# Fitting a nanobody to a loop and helix on a thioesterase

This site on a Bacteroidota thioesterase mixes hydrophobic side chains with hydroxyls, charges and exposed backbone. A binder has to cover the oily parts while compensating the polar groups for the water it displaces.

Target sequence: MSSLKQLFPATFQFTCQLLVRITDINYGGHVGNDRLLVFAHEARIQFLQHYGFTEMELDQTSLMLTKATLEIRKELFFGDQLTIAVHALHFTSKGFDLLYKIEKTEKEQSILAAIVLTTMLCYDYKNKKVALLPERVLQRLSV

Starting nanobody: QVQLQESGGGLVQPGGSLRLSCAASGTTIEDTFMGWYRQAPGKERELVASINEDDGLYYAESVEGRFTISRDNVKNTLYLQMNSLKPEDTAMYYCRDFTNQSWGQGTQVTVSS

Folding the sequences together gives this model.
Amino acid sequence: MSSLKQLFPATFQFTCQLLVRITDINYGGHVGNDRLLVFAHEARIQFLQHYGFTEMELDQTSLMLTKATLEIRKELFFGDQLTIAVHALHFTSKGFDLLYKIEKTEKEQSILAAIVLTTMLCYDYKNKKVALLPERVLQRLSV
Amino acid sequence: QVQLQESGGGLVQPGGSLRLSCAASGTTIEDTFMGWYRQAPGKERELVASINEDDGLYYAESVEGRFTISRDNVKNTLYLQMNSLKPEDTAMYYCRDFTNQSWGQGTQVTVSS
């Protein structure tokens, strides 16, 4: 199985910052693996907002998570400063993937801590059916 | 790795026709979401036409009825047939693979008297 790192673009189209908080820490003293999806979700919301969208309002449709893949490389601890880079890829008529590069900064070095890939489906919640990817979304997010 | 090579551009008179080709390698364009962009001097790239993995079509309003996107799965090539060309169609035209995130190098189309 190839690593998700093979999907890295030359330049990610969006980045944001997150601080690991005490509520992210499990009994073992480090960030729980499930919290990586929470960090990805926060970054996804900021990414969409940067391009003028939300998960519920993606140009007359909505966005649903259908699959997530995590590659965990380093433990994260309370007080770690995270940089999360987000990139859209694998566009289809019904959705796209989002790739999240999660790095922590130690002594002015970026250390790769995790990679997340989420498969996002365009969905019409009112009519309970899969929707087509709006052309405006394709044009704004496919860089 | 995917590589896209455009050809077929050139100088043409208003009202003329051109067919652009985009030869793909490193991927099979069958069932791939593909498109054509153009960029006129001093302007941002704009999507002109696309064909999705289910052969669904999109055309920008400025070219609808004049341009036709298609693909030949045997030749692994994407086409843009451009009819009734106008001076405002003058631009560098780029092939785009939305599935594999690839761009071609571009081919120049110039429509001039």
């Amino acid at each position: 199985m190839s690593s998700l790192k093979q999907l890295f673009p030359a330049t990610f189209q969006f980045t944001c910052q997150l601080l690991v908080r005490i509520t992210d820490i499990n009994y073992g003293g480090h960030v729980g693996n499930d919290r990586l999806l929470v960090f990805a979700h926060e970054a996804r919301i900021q990414f969409l907002q940067h391009y003028g969208f939300t998960e519920m309002e993606l140009d007359q449709t909505s966005l649903m998570l259908t699959k997530a893949t995590l590659e965990i490389r380093k433990e994260l601890f309370f007080g770690d400063q995270l940089t999360i880079a987000v990139h859209a890829l694998h566009f289809t008529s019904k959705g796209f993937d989002l790739l999240y590069k999660i790095e922590k900064t130690e002594k002015e070095q970026s250390i790769l801590a995790a990679i997340v890939l989420t498969t996002m489906l365009c969905y019409d919640y009112k009519n309970k059916k899969v929707a087509l990817l709006p052309e405006r979304v394709l044009q704004r997010l496919s860089v | 790795q995917v590589q896209l090579q455009e050809s077929g551009g050139g100088l043409v008179q208003p009202g003329g026709s051109l067919r652009l080709s985009c030869a793909a390698s490193g991927t099979t364009i069958e069932d791939t979401f593909m498109g054509w962009y153009r960029q006129a001097p001093g302007k941002e790239r704009e999507l002109v036409a696309s064909i999705n993995e289910d052969d669904g079509l999109y055309y920008a309003e400025s070219v609808e009825g004049r341009f036709t996107i298609s693909r030949d799965n045997v030749k692994n090539t994407l086409y843009l047939q451009m009819n009734s060309l106008k001076p405002e169609d003058t631009a560098m035209y780029y092939c785009r693979d939305f599935t594999n995130q690839s761009w071609g190098q571009g081919t120049q189309v110039t429509v001039s008297s």

All structures and binding effects here are computed predictions, and none is measured. Numbering runs sequentially along each chain and follows no antibody scheme. Each round makes one or more swaps in the parent sequence, the best design so far.

## Round 1: Q101S

Q101S, in CDR3, is strongly favored by the calculation and enters the parent sequence. Gln101 hydrogen-bonds to the target's Ala88 backbone and rests on Leu89, whereas serine only grazes Leu89 and His90. Losing contacts does not explain a gain, but a smaller residue may let the loop settle: binder Phe98 and Thr99 now bond to the backbone of target Phe91.

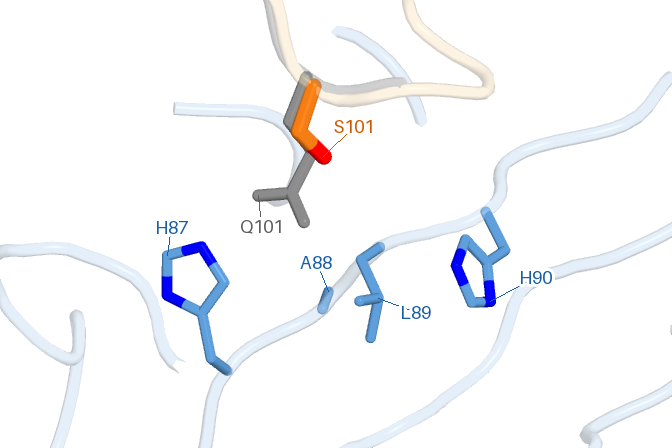
Q101S near target Ala88, Leu89 and His90, with the old side chain gray, the new one orange and target residues blue. Only one of the repeated predictions is pictured each time, with dashes for its possible hydrogen bonds; a bond that most other predictions lack is treated as absent in the text.

## Round 2: Y58L

Y58L, in CDR2, is far inferior by the score. Both residues lie against target Glu135, and binder Tyr37 even gains a hydrogen bond to target Ser142. The contacts leave the loss unexplained, though a flat ring may cover the glutamate better.

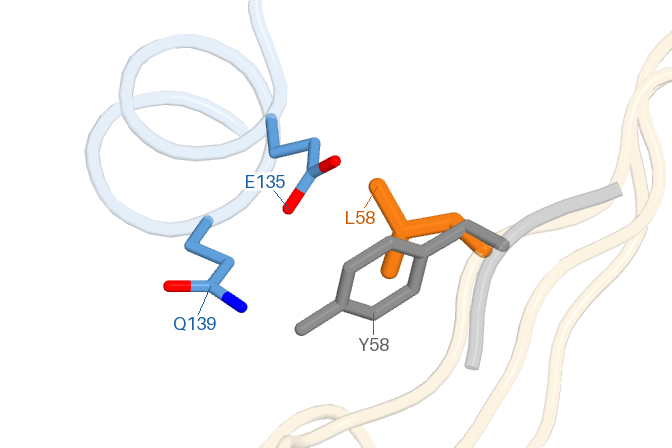
Y58L beside target Glu135 and Gln139.

## Round 3: F98I

F98I, in CDR3, is expected to give a weaker binder. Phe98 covers target Leu138 and Ser142 and pairs its backbone with Phe91, while isoleucine merely leans on Phe91. Binder Tyr37 picks up target Ser142 and Val143, but binder Leu47 and Arg96 release Gln139 and Val143, respectively. Branching near the backbone may disturb the pairing.

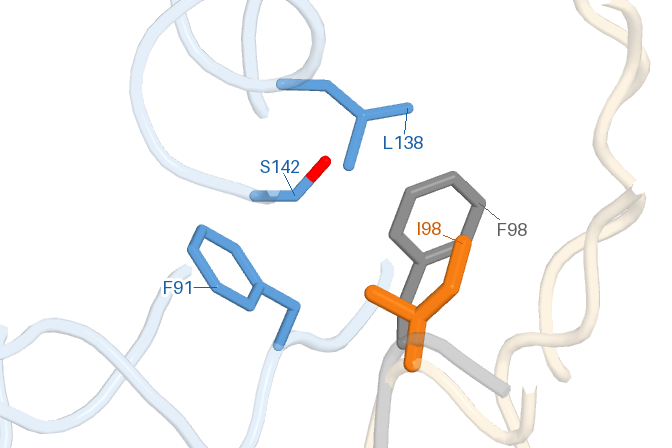
F98I among target Phe91, Leu138 and Ser142.

## Round 4: F33D

F33D, in CDR1, is heavily disfavored. Phe33 sits against target Phe91, Thr92 and Leu138, and the aspartate variant cannot be placed reliably. A short carboxylate probably makes a poor cover for this largely hydrophobic patch.

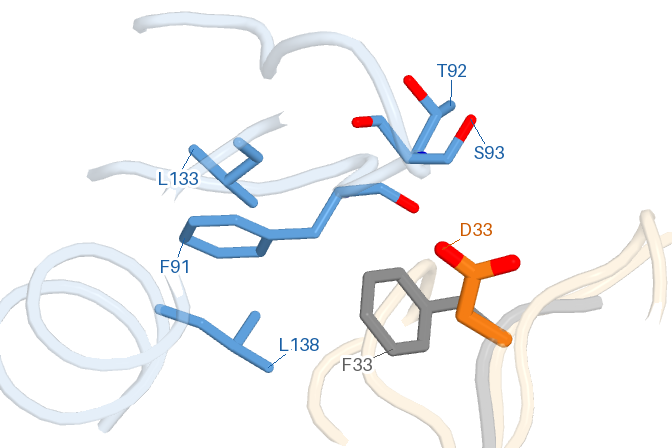
F33D laid onto the parent's pose, near target Phe91, Thr92 and Leu138.

## Round 5: R96Q/F98L

R96Q/F98L scores about level, and the parent sequence stands. Arg96's hydrogen bond to the target's Val143 backbone gives way to a glancing contact with Ser142. Leu98 shifts its packing from target Leu138 and Ser142 to Phe91, keeping the backbone pairing. Binder Thr99 loses its bond to Phe91, but new bonds from binder Tyr37 to Ser142 may compensate.

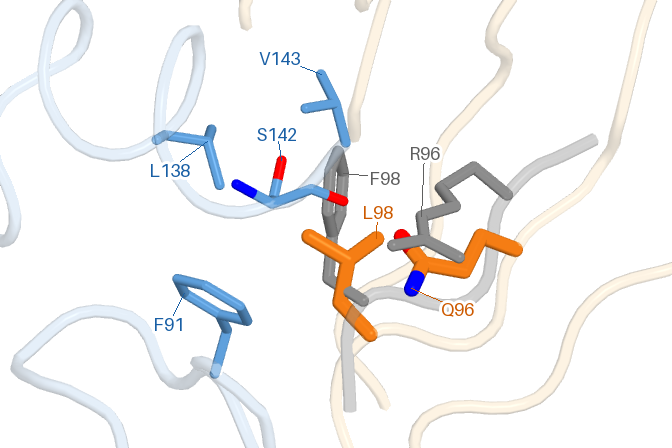
R96Q/F98L with target Phe91, Leu138, Ser142 and Val143.

## Round 6: R96H/T99V

The CDR3 pair R96H/T99V is inferior by the score. His96 bonds to target Ser142 instead of Val143, and Val99 trades threonine's bond to Phe91 for backbone pairing and packing with His90. Contacts appear elsewhere, including binder Trp103 to target Val143, while binder Asp54 loses its bond to Ser93. Neither swap can be blamed alone.

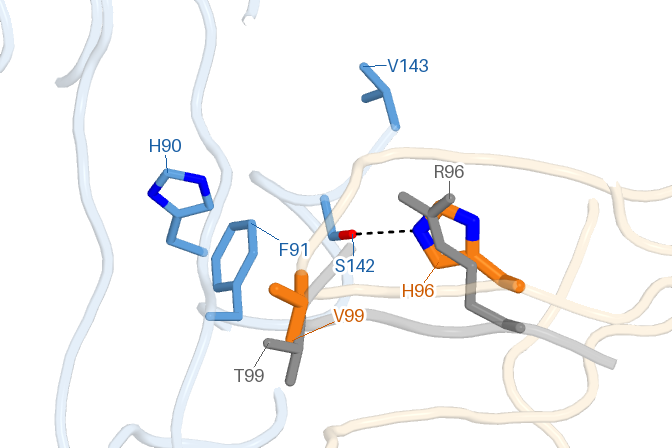
R96H/T99V with target His90, Phe91, Ser142 and Val143.

## Round 7: E53H

With E53H, in CDR2, a much weaker binder is expected. Glu53 lies along target Thr92 and Ser93, hydrogen-bonding to the serine's backbone and hydroxyl. The histidine variant has no dependable docking arrangement, suggesting that this loop prefers a carboxylate as acceptor.

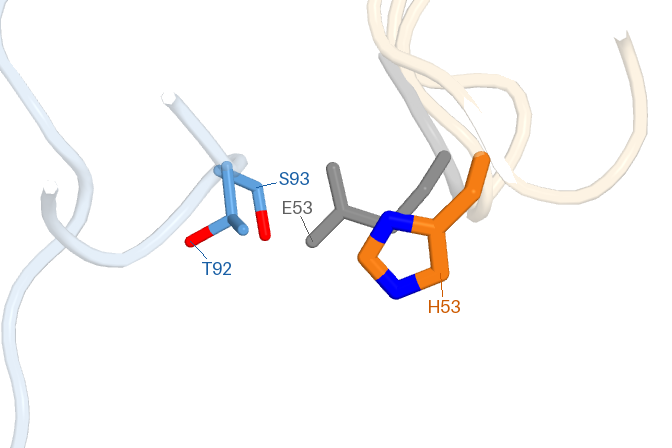
E53H laid onto the parent's pose, beside target Thr92 and Ser93.

## Round 8: D54Y

D54Y is disfavored by the calculation. Asp54, in CDR2, forms a salt bridge with target Lys94 and a hydrogen bond with Ser93, and tyrosine only brushes them. New contacts from binder Phe33 to Ser93 and binder Arg96 to Ser142 apparently cannot replace the charge pair.

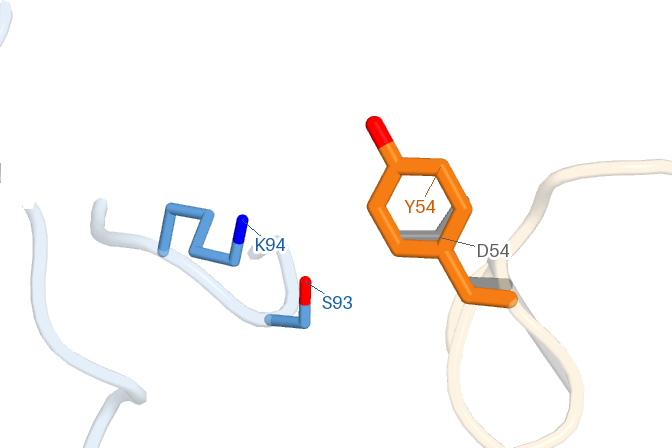
D54Y beside target Ser93 and Lys94.

## Round 9: E53S/F98S

E53S/F98S scores far below the parent sequence. It removes both the carboxylate that holds target Ser93 and the ring over Leu138 and Ser142. No trustworthy pose emerges, and the two effects cannot be separated.

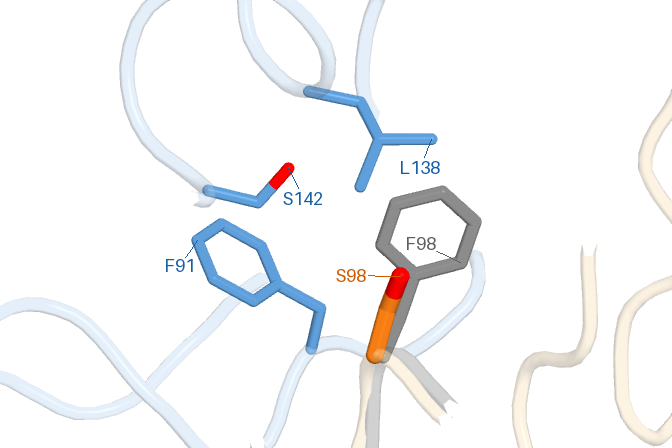
F98S laid onto the parent's pose, near target Phe91, Leu138 and Ser142.

## Round 10: F33Y

F33Y is expected to make a stronger binder and is carried forward. Tyrosine keeps the ring against target Phe91, Thr92 and Leu138, extends to Ser93 and hydrogen-bonds to Glu135. It plausibly suits a hydrophobic patch with a polar rim.

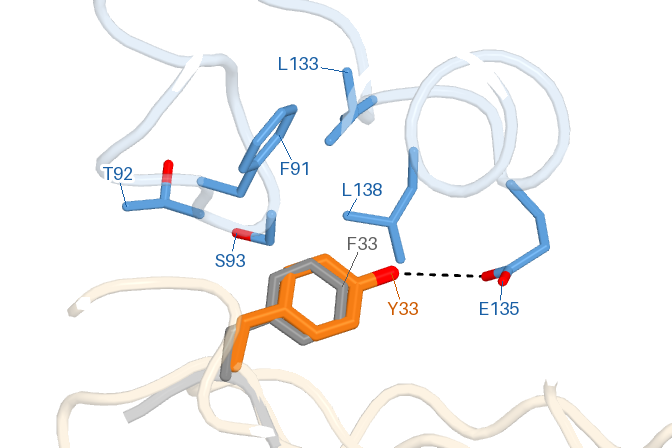
F33Y among target Phe91, Thr92, Ser93, Glu135 and Leu138.

## Round 11: N52F

N52F, in CDR2, is strongly disfavored. Either side chain touches target Ser93, but with phenylalanine present, binder Asp54 loses its hydrogen bond to that serine. The ring may crowd this polar corner.

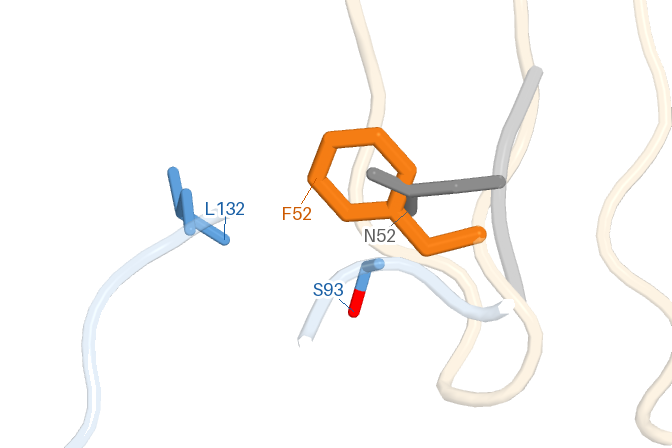
N52F near target Ser93 and Leu132.

## Round 12: S50Y

For S50Y, also in CDR2, predicted binding is much weaker. Ser50 scarcely reaches target Glu135, while tyrosine presses against Glu135 and Leu138. The added bulk may intrude on a surface already served by binder Tyr33 and Tyr58.

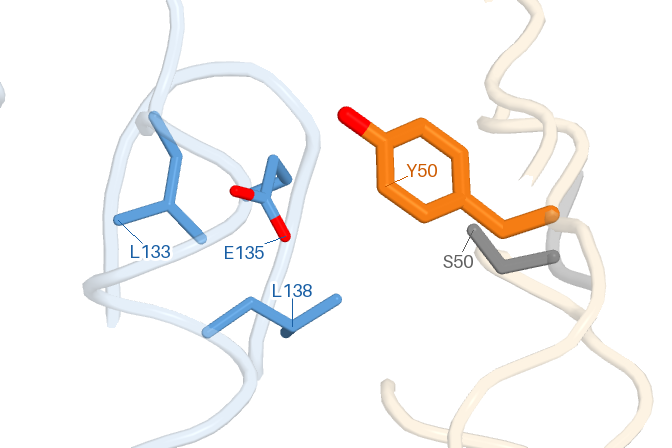
S50Y near target Leu133, Glu135 and Leu138.

## Round 13: T28S/E53D

T28S/E53D is superior by the score, and both swaps join the parent sequence. Position 28, in CDR1, makes no lasting target contact before or after. Asp53 reproduces glutamate's packing on target Thr92 and Ser93 and its bonds to Ser93. A shorter chain might be cheaper to immobilize, but this round isolates neither swap.

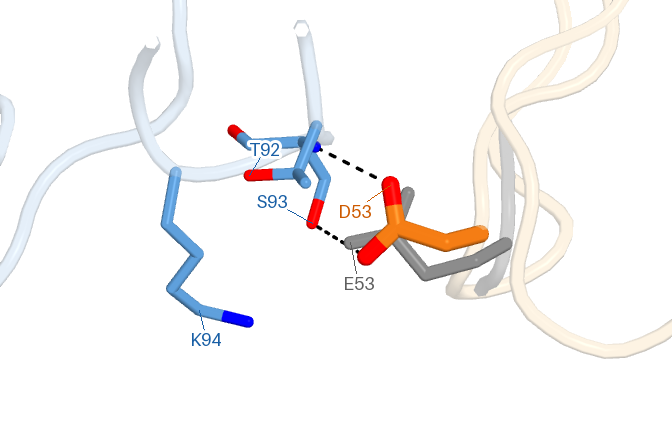
E53D beside target Thr92, Ser93 and Lys94.

## Round 14: F98I

F98I, on the updated parent sequence, is heavily disfavored. Isoleucine still touches target Phe91 and Leu138, but loses Ser142 and the backbone bond to Phe91. Binder Tyr33 also slips off Phe91 and Ser93, while binder Thr99 gains His90. As in round 3, broken backbone pairing is a likely contributor.

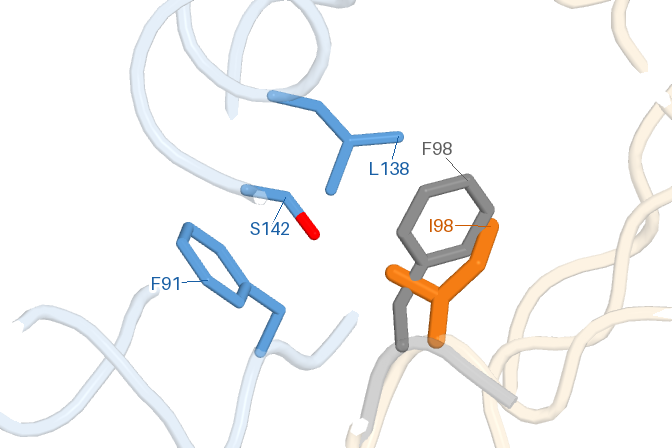
F98I against target Phe91, Leu138 and Ser142.

## Round 15: Y58K/F98S

Y58K/F98S is expected to be a far weaker binder. Despite its complementary charge, Lys58 hardly meets target Glu135, where tyrosine lies snugly. Ser98 keeps its backbone bond and packing with target Phe91 but leaves Leu138 and Ser142. Losing either ring could contribute.

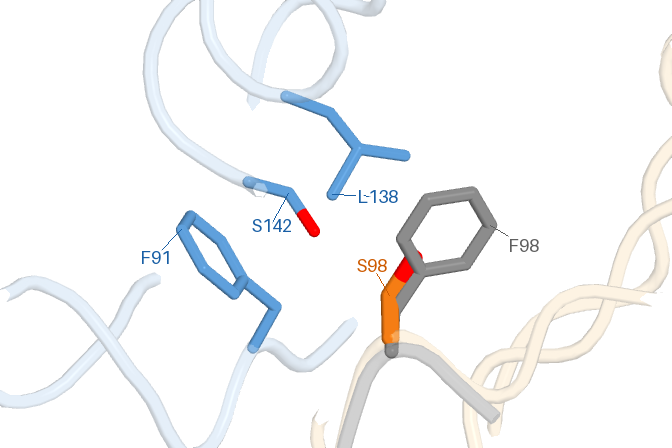
F98S with target Phe91, Leu138 and Ser142.

## Round 16: R96P/S101L

R96P/S101L is far inferior by the score. Proline gives up arginine's bonds to target Ser142 and Val143 and may distort the base of CDR3. Leu101 lies against target Leu89 and Phe91, restoring bulk where serine is favored over glutamine. Either swap may be responsible.

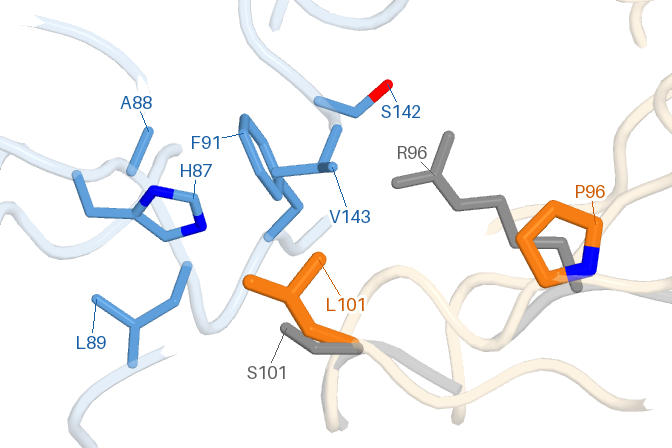
R96P/S101L near target Leu89, Phe91, Ser142 and Val143.

## Round 17: D53E/F98Y

D53E/F98Y is disfavored by the calculation. Glu53 keeps aspartate's contacts with target Thr92 and Ser93. Tyr98 still covers target Phe91, Leu138 and Ser142 but lacks the backbone bond to Phe91. That loss, the longer acid, or both may account for the decline.

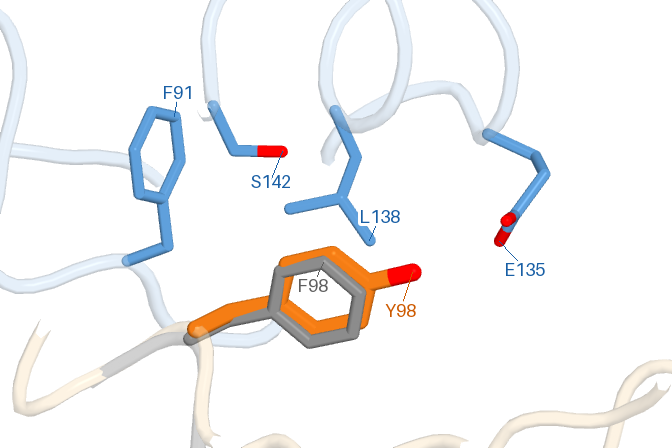
F98Y among target Phe91, Glu135, Leu138 and Ser142.

## The resulting design

The best design carries T28S/F33Y/E53D/Q101S. It is far superior to the start by the score, and its interface is confidently predicted.

Final sequence: QVQLQESGGGLVQPGGSLRLSCAASGTSIEDTYMGWYRQAPGKERELVASINDDDGLYYAESVEGRFTISRDNVKNTLYLQMNSLKPEDTAMYYCRDFTNSSWGQGTQVTVSS

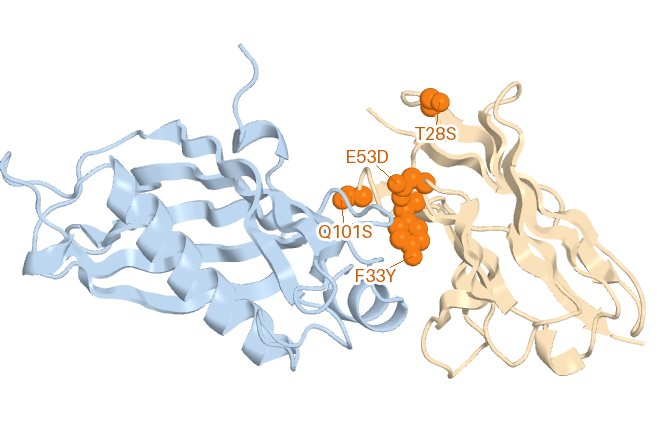
The whole final complex, with the target pale blue, the binder pale orange and side chains that differ from the start as orange spheres.

## What this target wants

The predictions favor an aromatic ring at binder position 33, over target Phe91, Thr92 and Leu138. Tyrosine does best, although its bond to Glu135 is absent from the final model. In CDR2 they favor compact polar residues, with Asn52 and Asp53 at target Ser93 and Asp54 opposite Lys94. Binder Tyr58 and framework Leu47 meet the target helix at Glu135 and Gln139.

In CDR3 they favor Phe98 and Thr99 bonded to the target backbone at Phe91 and His90, Arg96 reaching Ser142 and Val143, and a small serine at 101. Gln96 with Leu98 is tolerated as a pair.

They disfavor aspartate at 33, rings at 50, 52, 53 or 54, leucine at 58 and isoleucine at 98. Extra contact alone is a poor guide here, since several designs gain contacts and are still predicted to bind more weakly.